Client: The target is a DUF3572 domain-containing protein from Rhodobacterales: MLQEEAEIVALNALTWLASEGLLDAFQGATGADRSQIAAAAGQPEFLGAVLDFVLMRDDWVQGVCDAQDLPYEGLLRARAALPGGDLPHWT

The starting nanobody is: QLQLVESGGGLVQAGGSLRLSCTASGSFYNGGWFRQGPGKEREFVAYIQYDGEYTYYADSVKGRFTISRDNAKNTLYLQMNSLKSEDTAVYYCAANEENSGGDLVWGKGTRVTVSS

Predicted starting complex, target first:
Amino acid sequence: MLQEEAEIVALNALTWLASEGLLDAFQGATGADRSQIAAAAGQPEFLGAVLDFVLMRDDWVQGVCDAQDLPYEGLLRARAALPGGDLPHWT
Amino acid sequence: QLQLVESGGGLVQAGGSLRLSCTASGSFYNGGWFRQGPGKEREFVAYIQYDGEYTYYADSVKGRFTISRDNAKNTLYLQMNSLKSEDTAVYYCAANEENSGGDLVWGKGTRVTVSS
Repeated sequence: MLQEEAEIVALNALTWLASEGLLDAFQGATGADRSQIAAAAGQPEFLGAVLDFVLMRDDWVQGVCDAQDLPYEGLLRARAALPGGDLPHWT
Repeated sequence: QLQLVESGGGLVQAGGSLRLSCTASGSFYNGGWFRQGPGKEREFVAYIQYDGEYTYYADSVKGRFTISRDNAKNTLYLQMNSLKSEDTAVYYCAANEENSGGDLVWGKGTRVTVSS
């Protein structure tokens, strides 16, 4: 997955959080206020944090994936393609 | 297969305006604009949700560019005002295709050149 494609996946997730009334929870978890969210939405590092937040709960993952017709593996690939998403070897 | 065709690029003086269009062959979900400047990687410009309620912009274009859509015409727009030489790039539209597992479809691009 290209980083540009992953940025759209994350923006779709951010839009889903806003539409479901979960943006307050995202602000509480990340420390970003609403004006900073709008300003940071074009920054790949911030978009990685949006996906990290969604990945904390299975029901949020399900909602985000359903809303954009995205398989779960696609969400994980999007996280990996954004800054901080490359994980060390798992053993 | 969804197809996207950009138009409206060209040569413009700094401080000028252009309006880019992206016409889709059918309906699409969320859409966006990206650009690739000379010697640069492709970067995000603007995003719009399916029904237009949520929009997001790159910091470098906020306040100068406006993304919009006309779903009746299957068309995505980018109004570019107060253009700067740094805005010189090939501009690409992108959209999520329905029922494709979240796949993103890209246009071929339209060139914008901003002269001083």

Consultant: Every verdict on binding here is computed from predicted structures, and neither is measured.

Client: Numbering sequentially along each chain, what does p.Asn96His do in the binder's CDR3?

Consultant: It ranks far worse than the starting design, which stays the parent. Binder Asn96 hydrogen-bonds to Asn12 on a target helix, whereas the histidine mutant has no reliable bound position. The ring may be unable to reproduce the small amide's bonding geometry.

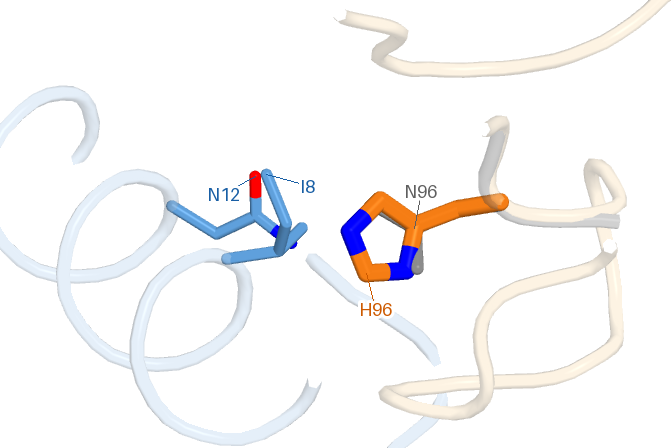
The p.Asn96His mutant is overlaid on the parent's pose, with the old side chain gray, the new one orange, and target Ile8 and Asn12 blue. These views use one predicted model apiece and draw its polar contacts as dashes; some don't hold up in repeat predictions, and the text doesn't count them.

Client: And p.Gly101Arg, further along that loop?

Consultant: A predicted gain, so this becomes the parent. Glycine made a backbone-to-backbone hydrogen bond with target Asp69. Arginine keeps a backbone bond there and also rests against target Gln68 and Asp69. Binder Gly102 gains a backbone bond with Gln68, while binder Tyr54 loses touch with target Ser19. The extra loop contacts probably outweigh that loss.

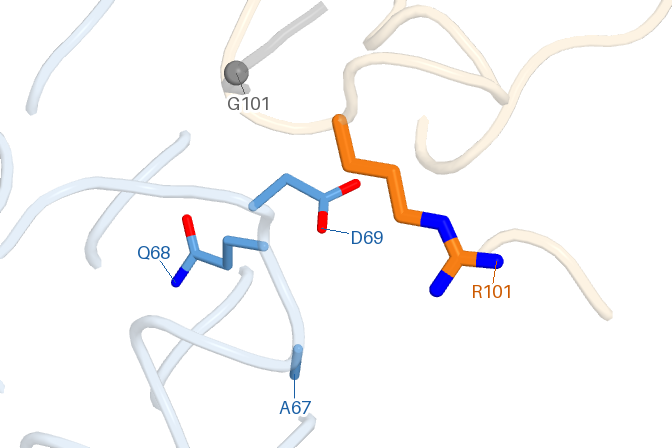
The p.Gly101Arg site appears beside target Ala67, Gln68 and Asp69, with the old binder overlaid on the new pose.

Client: What about p.Tyr56Trp, just past the CDR2 loop?

Consultant: That is a large predicted loss, and the parent keeps tyrosine. Tyr56 lies against a hydrophobic patch of target Leu11, Leu14, Ala38 and Ala41, but the mutant cannot be placed with confidence. Tryptophan suits such chemistry in principle, so its bulk may be the difficulty in this parent.

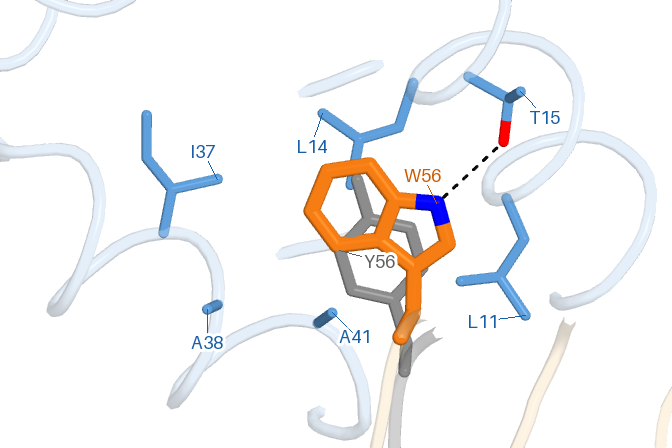
The p.Tyr56Trp site is shown with target Leu11, Leu14, Thr15, Ile37, Ala38 and Ala41.

Client: How does p.Gln49Asn fare in CDR2?

Consultant: It ranks better and is carried forward with Arg101. Both amides touch target Thr15, and asparagine is simply one methylene shorter. The contacts do not explain the gain.

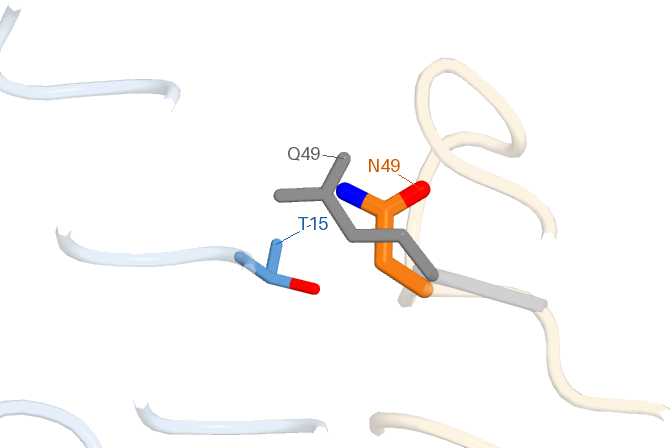
The p.Gln49Asn site is shown beside target Thr15.

Client: What happens with p.Tyr47Glu, at the base of CDR2?

Consultant: The mutant ranks far worse, so Tyr47 stays. The tyrosine leans on target Leu11 and Asn12 and hydrogen-bonds to Asn12 and Thr15. With glutamate, no dependable complex emerges, plausibly because the ring is gone and a charge would sit beside a leucine.

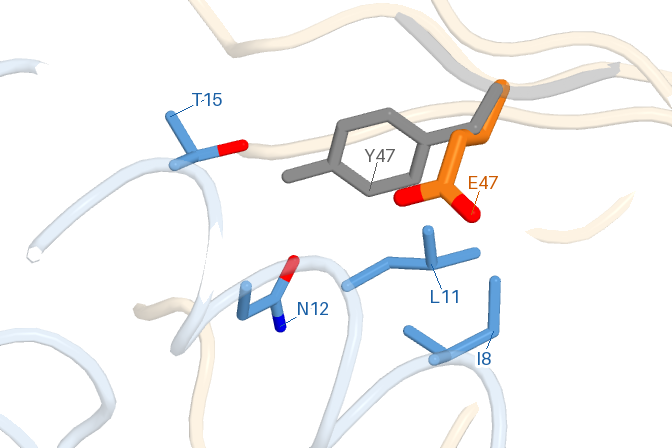
The p.Tyr47Glu mutant is overlaid on the parent's pose near target Ile8, Leu11, Asn12 and Thr15.

Client: And p.Tyr54Arg, in CDR2?

Consultant: A large predicted loss leaves the parent unchanged. In this parent, Tyr54 covers target Thr15, Ala18 and, once again, Ser19. The arginine mutant's placement is uncertain. A flat ring probably fits over these small helix residues better than a flexible, charged chain.

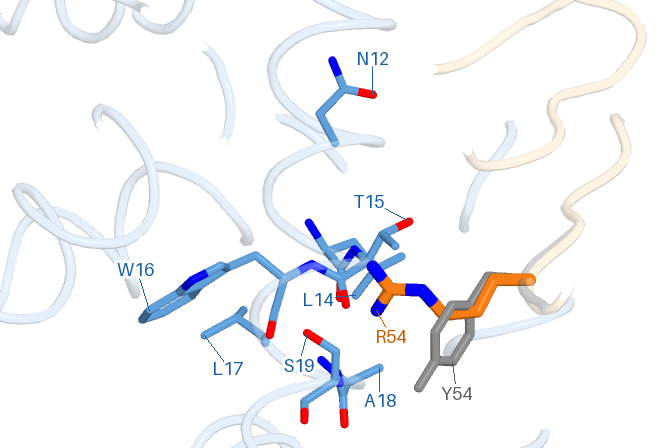
The p.Tyr54Arg mutant is overlaid on the parent's pose along the target stretch that includes Thr15, Ala18 and Ser19.

Client: What does p.Asn30Leu do in CDR1?

Consultant: It ranks much worse and is dropped. Binder Asn30 also hydrogen-bonds to target Asn12, and the mutant finds no convincing bound arrangement. Leucine is similar in size but has no polar side-chain atoms, which suggests the hydrogen bond matters.

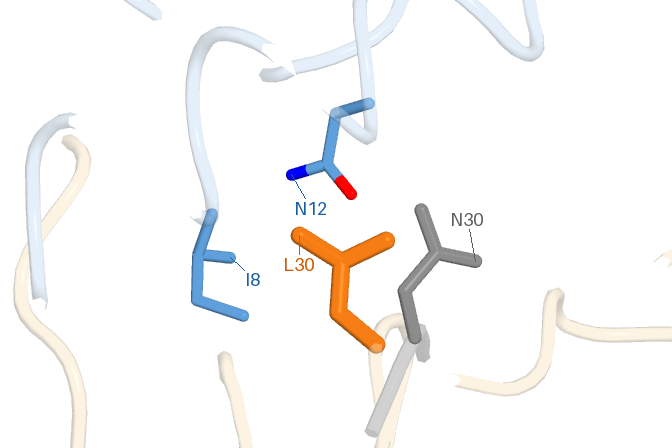
The p.Asn30Leu mutant is overlaid on the parent's pose beside target Ile8 and Asn12.

Client: How about p.Asn96Gly?

Consultant: The predicted loss is large, and Asn96 remains. Glycine removes the amide available to bond with target Asn12, and the complex becomes uncertain. Since both a larger and a smaller residue fare badly, the likely requirement is a precisely placed polar group.

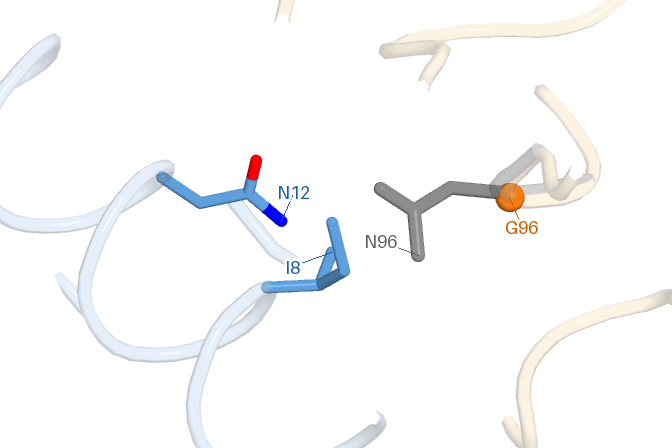
The p.Asn96Gly mutant is overlaid on the parent's pose beside target Ile8 and Asn12.

Client: And p.Tyr47Arg?

Consultant: This ranks far worse than the parent and is set aside. Arginine can donate hydrogen bonds, yet no trustworthy arrangement replaces tyrosine's contacts with target Leu11, Asn12 and Thr15. With both charges disfavored, the site seems to prefer a neutral side chain.

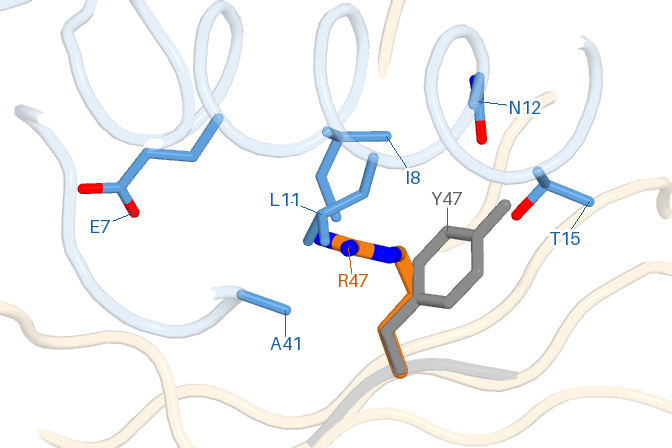
The p.Tyr47Arg mutant is overlaid on the parent's pose among target residues including Leu11, Asn12 and Thr15.

Client: What comes of p.Tyr54Ser?

Consultant: A large predicted loss, so tyrosine is retained. Serine keeps a hydroxyl but lacks the ring that spans target Thr15, Ala18 and Ser19, and the mutant has no clear docking position. A hydroxyl alone appears insufficient.

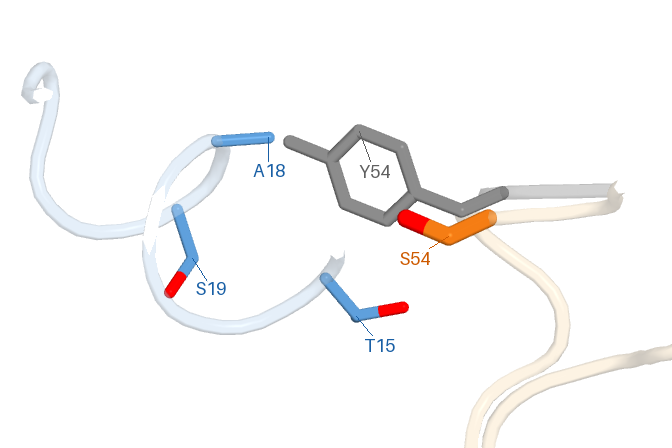
The p.Tyr54Ser site is shown with target Thr15, Ala18 and Ser19.

Client: What about p.Tyr56Trp on the current parent?

Consultant: Here it ranks better, joining Asn49 and Arg101 in the new parent. Tyr56 touched target Leu11, Leu14 and Ala41. Tryptophan keeps those contacts, reaches Ile37 and Ala38, and hydrogen-bonds to Thr15. Its indole offers a broader hydrophobic face along with an NH donor.

This mutant differs from the earlier tryptophan mutant only in having Asn49 instead of Gln49. Binder positions 49 and 56 now both contact target Thr15, so the shorter amide may leave room for the indole, though that is an inference.

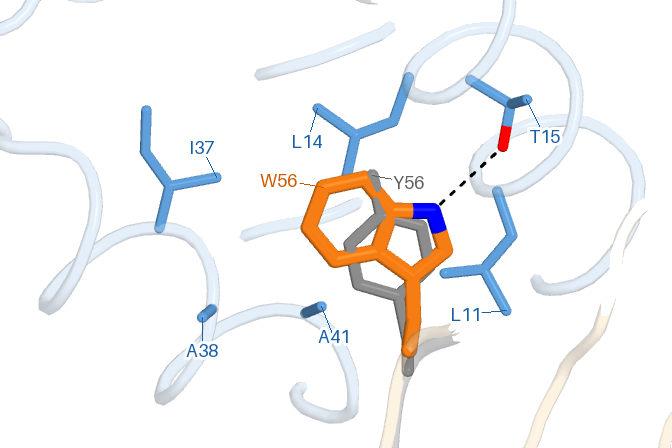
The p.Tyr56Trp site is shown amid target Leu11, Leu14, Thr15, Ile37, Ala38 and Ala41.

Client: And p.Tyr54Ser, with Trp56 in place?

Consultant: It again ranks far worse and is not kept. The parent's Tyr54 still lies across target Thr15, Ala18 and Ser19, and serine leaves the binding mode unresolved. The larger ring at binder position 56 apparently cannot compensate.

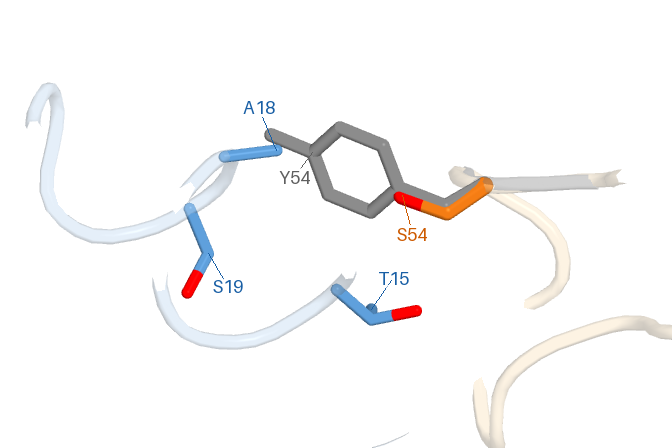
The p.Tyr54Ser mutant is overlaid on the parent's pose near target Thr15, Ala18 and Ser19.

Client: How does p.Tyr29Ile do in CDR1?

Consultant: It brings a large predicted loss, so Tyr29 stays. The tyrosine only grazes target Ala67, and isoleucine has no consistent target contact. However, binder Arg101 loses its contact with target Gln68, and binder Gly102 loses its backbone bond to that residue. Tyr29 may help hold CDR3 in position.

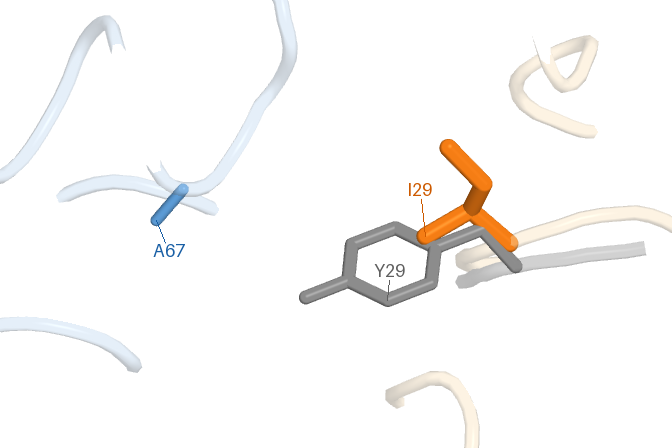
The p.Tyr29Ile site is shown beside target Ala67.

Client: What about p.Arg101Tyr?

Consultant: The mutant ranks worse, and arginine is kept. In this parent, Arg101 rests against target Gln68, whereas tyrosine meets target Pro71 instead. The backbone bond from binder Gly102 to Gln68 disappears, as does binder Trp56's contact with target Ile37. The new ring contact seems not to repay those losses.

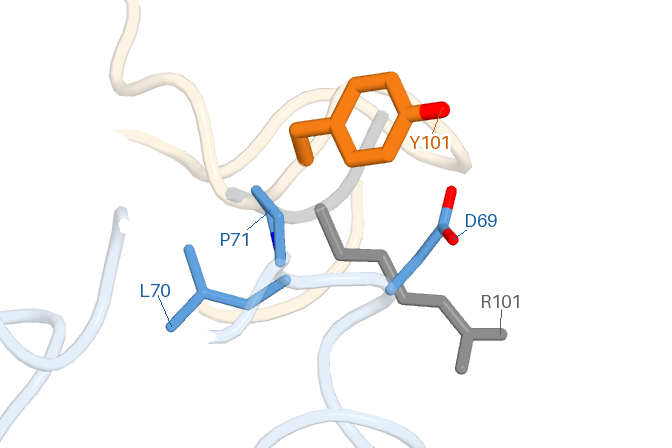
The p.Arg101Tyr site appears with target Asp69, Leu70 and Pro71, with the old binder overlaid on the new pose.

Client: And p.Tyr47Met?

Consultant: That ranks far worse, and the parent stands. Tyr47 now sits against target Leu11, Asn12 and Thr15, hydrogen-bonding to the latter two. Methionine yields no reliable complex, suggesting that a neutral, hydrophobic chain is not enough.

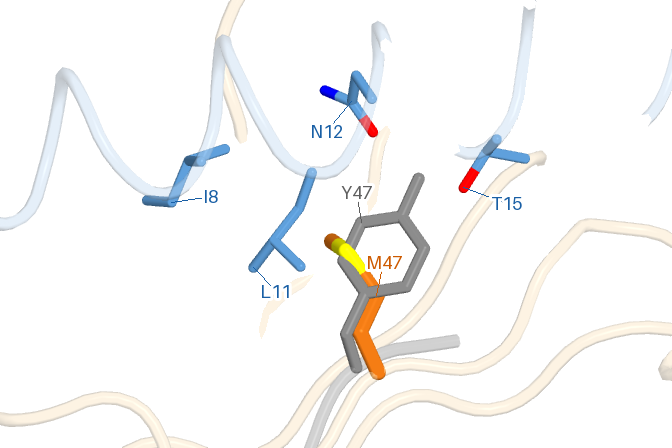
The p.Tyr47Met site is shown with target Ile8, Leu11, Asn12 and Thr15.

Client: What does p.Tyr47Ile give?

Consultant: A large predicted loss, so Tyr47 remains. The mutant's position on the target is uncertain. Short, branched isoleucine cannot supply tyrosine's hydrogen bonds to target Asn12 and Thr15. Every replacement here removes both ring and hydroxyl, so their contributions cannot be separated.

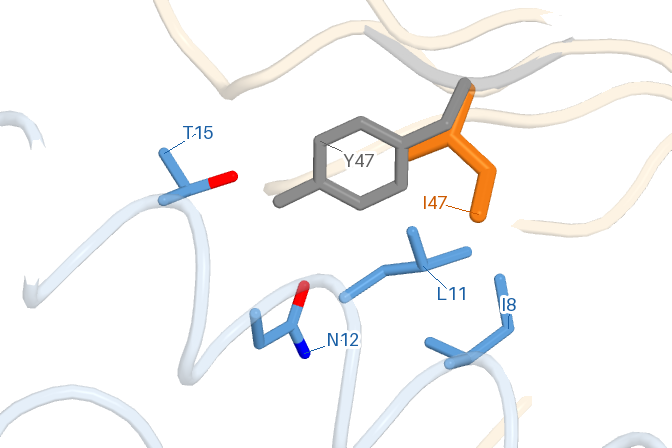
The p.Tyr47Ile mutant is overlaid on the parent's pose near target Ile8, Leu11, Asn12 and Thr15.

Client: Which design ranks best overall?

Consultant: The one carrying p.Gln49Asn, p.Tyr56Trp and p.Gly101Arg. It ranks far better than the start, with a confidently predicted interface. Its sequence is: QLQLVESGGGLVQAGGSLRLSCTASGSFYNGGWFRQGPGKEREFVAYINYDGEYTWYADSVKGRFTISRDNAKNTLYLQMNSLKSEDTAVYYCAANEENSRGDLVWGKGTRVTVSS

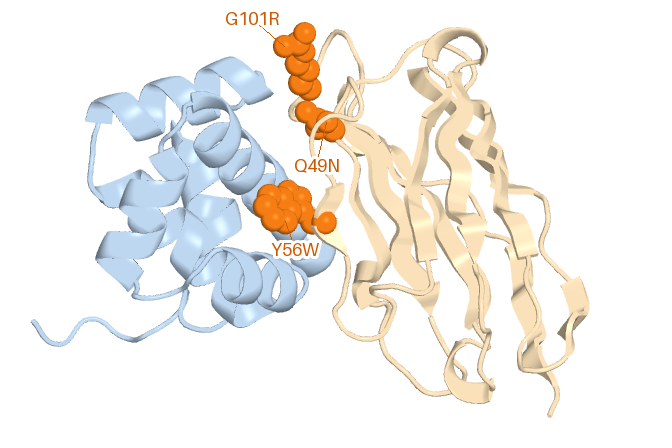
The whole final complex shows the target pale blue and the binder pale orange, with Asn49, Trp56 and Arg101 as orange spheres.

Client: What does this target want from a binder?

Consultant: The predictions favor neutral hydrogen-bonding partners around target Asn12, supplied by binder Asn30, Tyr47 and Asn96. Beside these, they favor aromatic rings: binder Tyr54 over target Thr15, Ala18 and Ser19, and binder Trp56 on the hydrophobic patch around target Leu11 and Leu14, paired with the short Asn49. In CDR3, they favor Arg101 and the Gly102 backbone against target Gln68, perhaps supported by binder Tyr29.

Binder Phe34, Arg42, Phe44, Leu104 and Trp106 cover target Glu4, Glu5, Ile8, Leu11 and Gly42 between them, although no mutant tests their importance.

The predictions argue against disturbing the partners of target Asn12, trading the binder's Tyr47 or Tyr54 for nonaromatic side chains, and combining Trp56 with Gln49. A mutation's predicted value here can depend on the parent that receives it.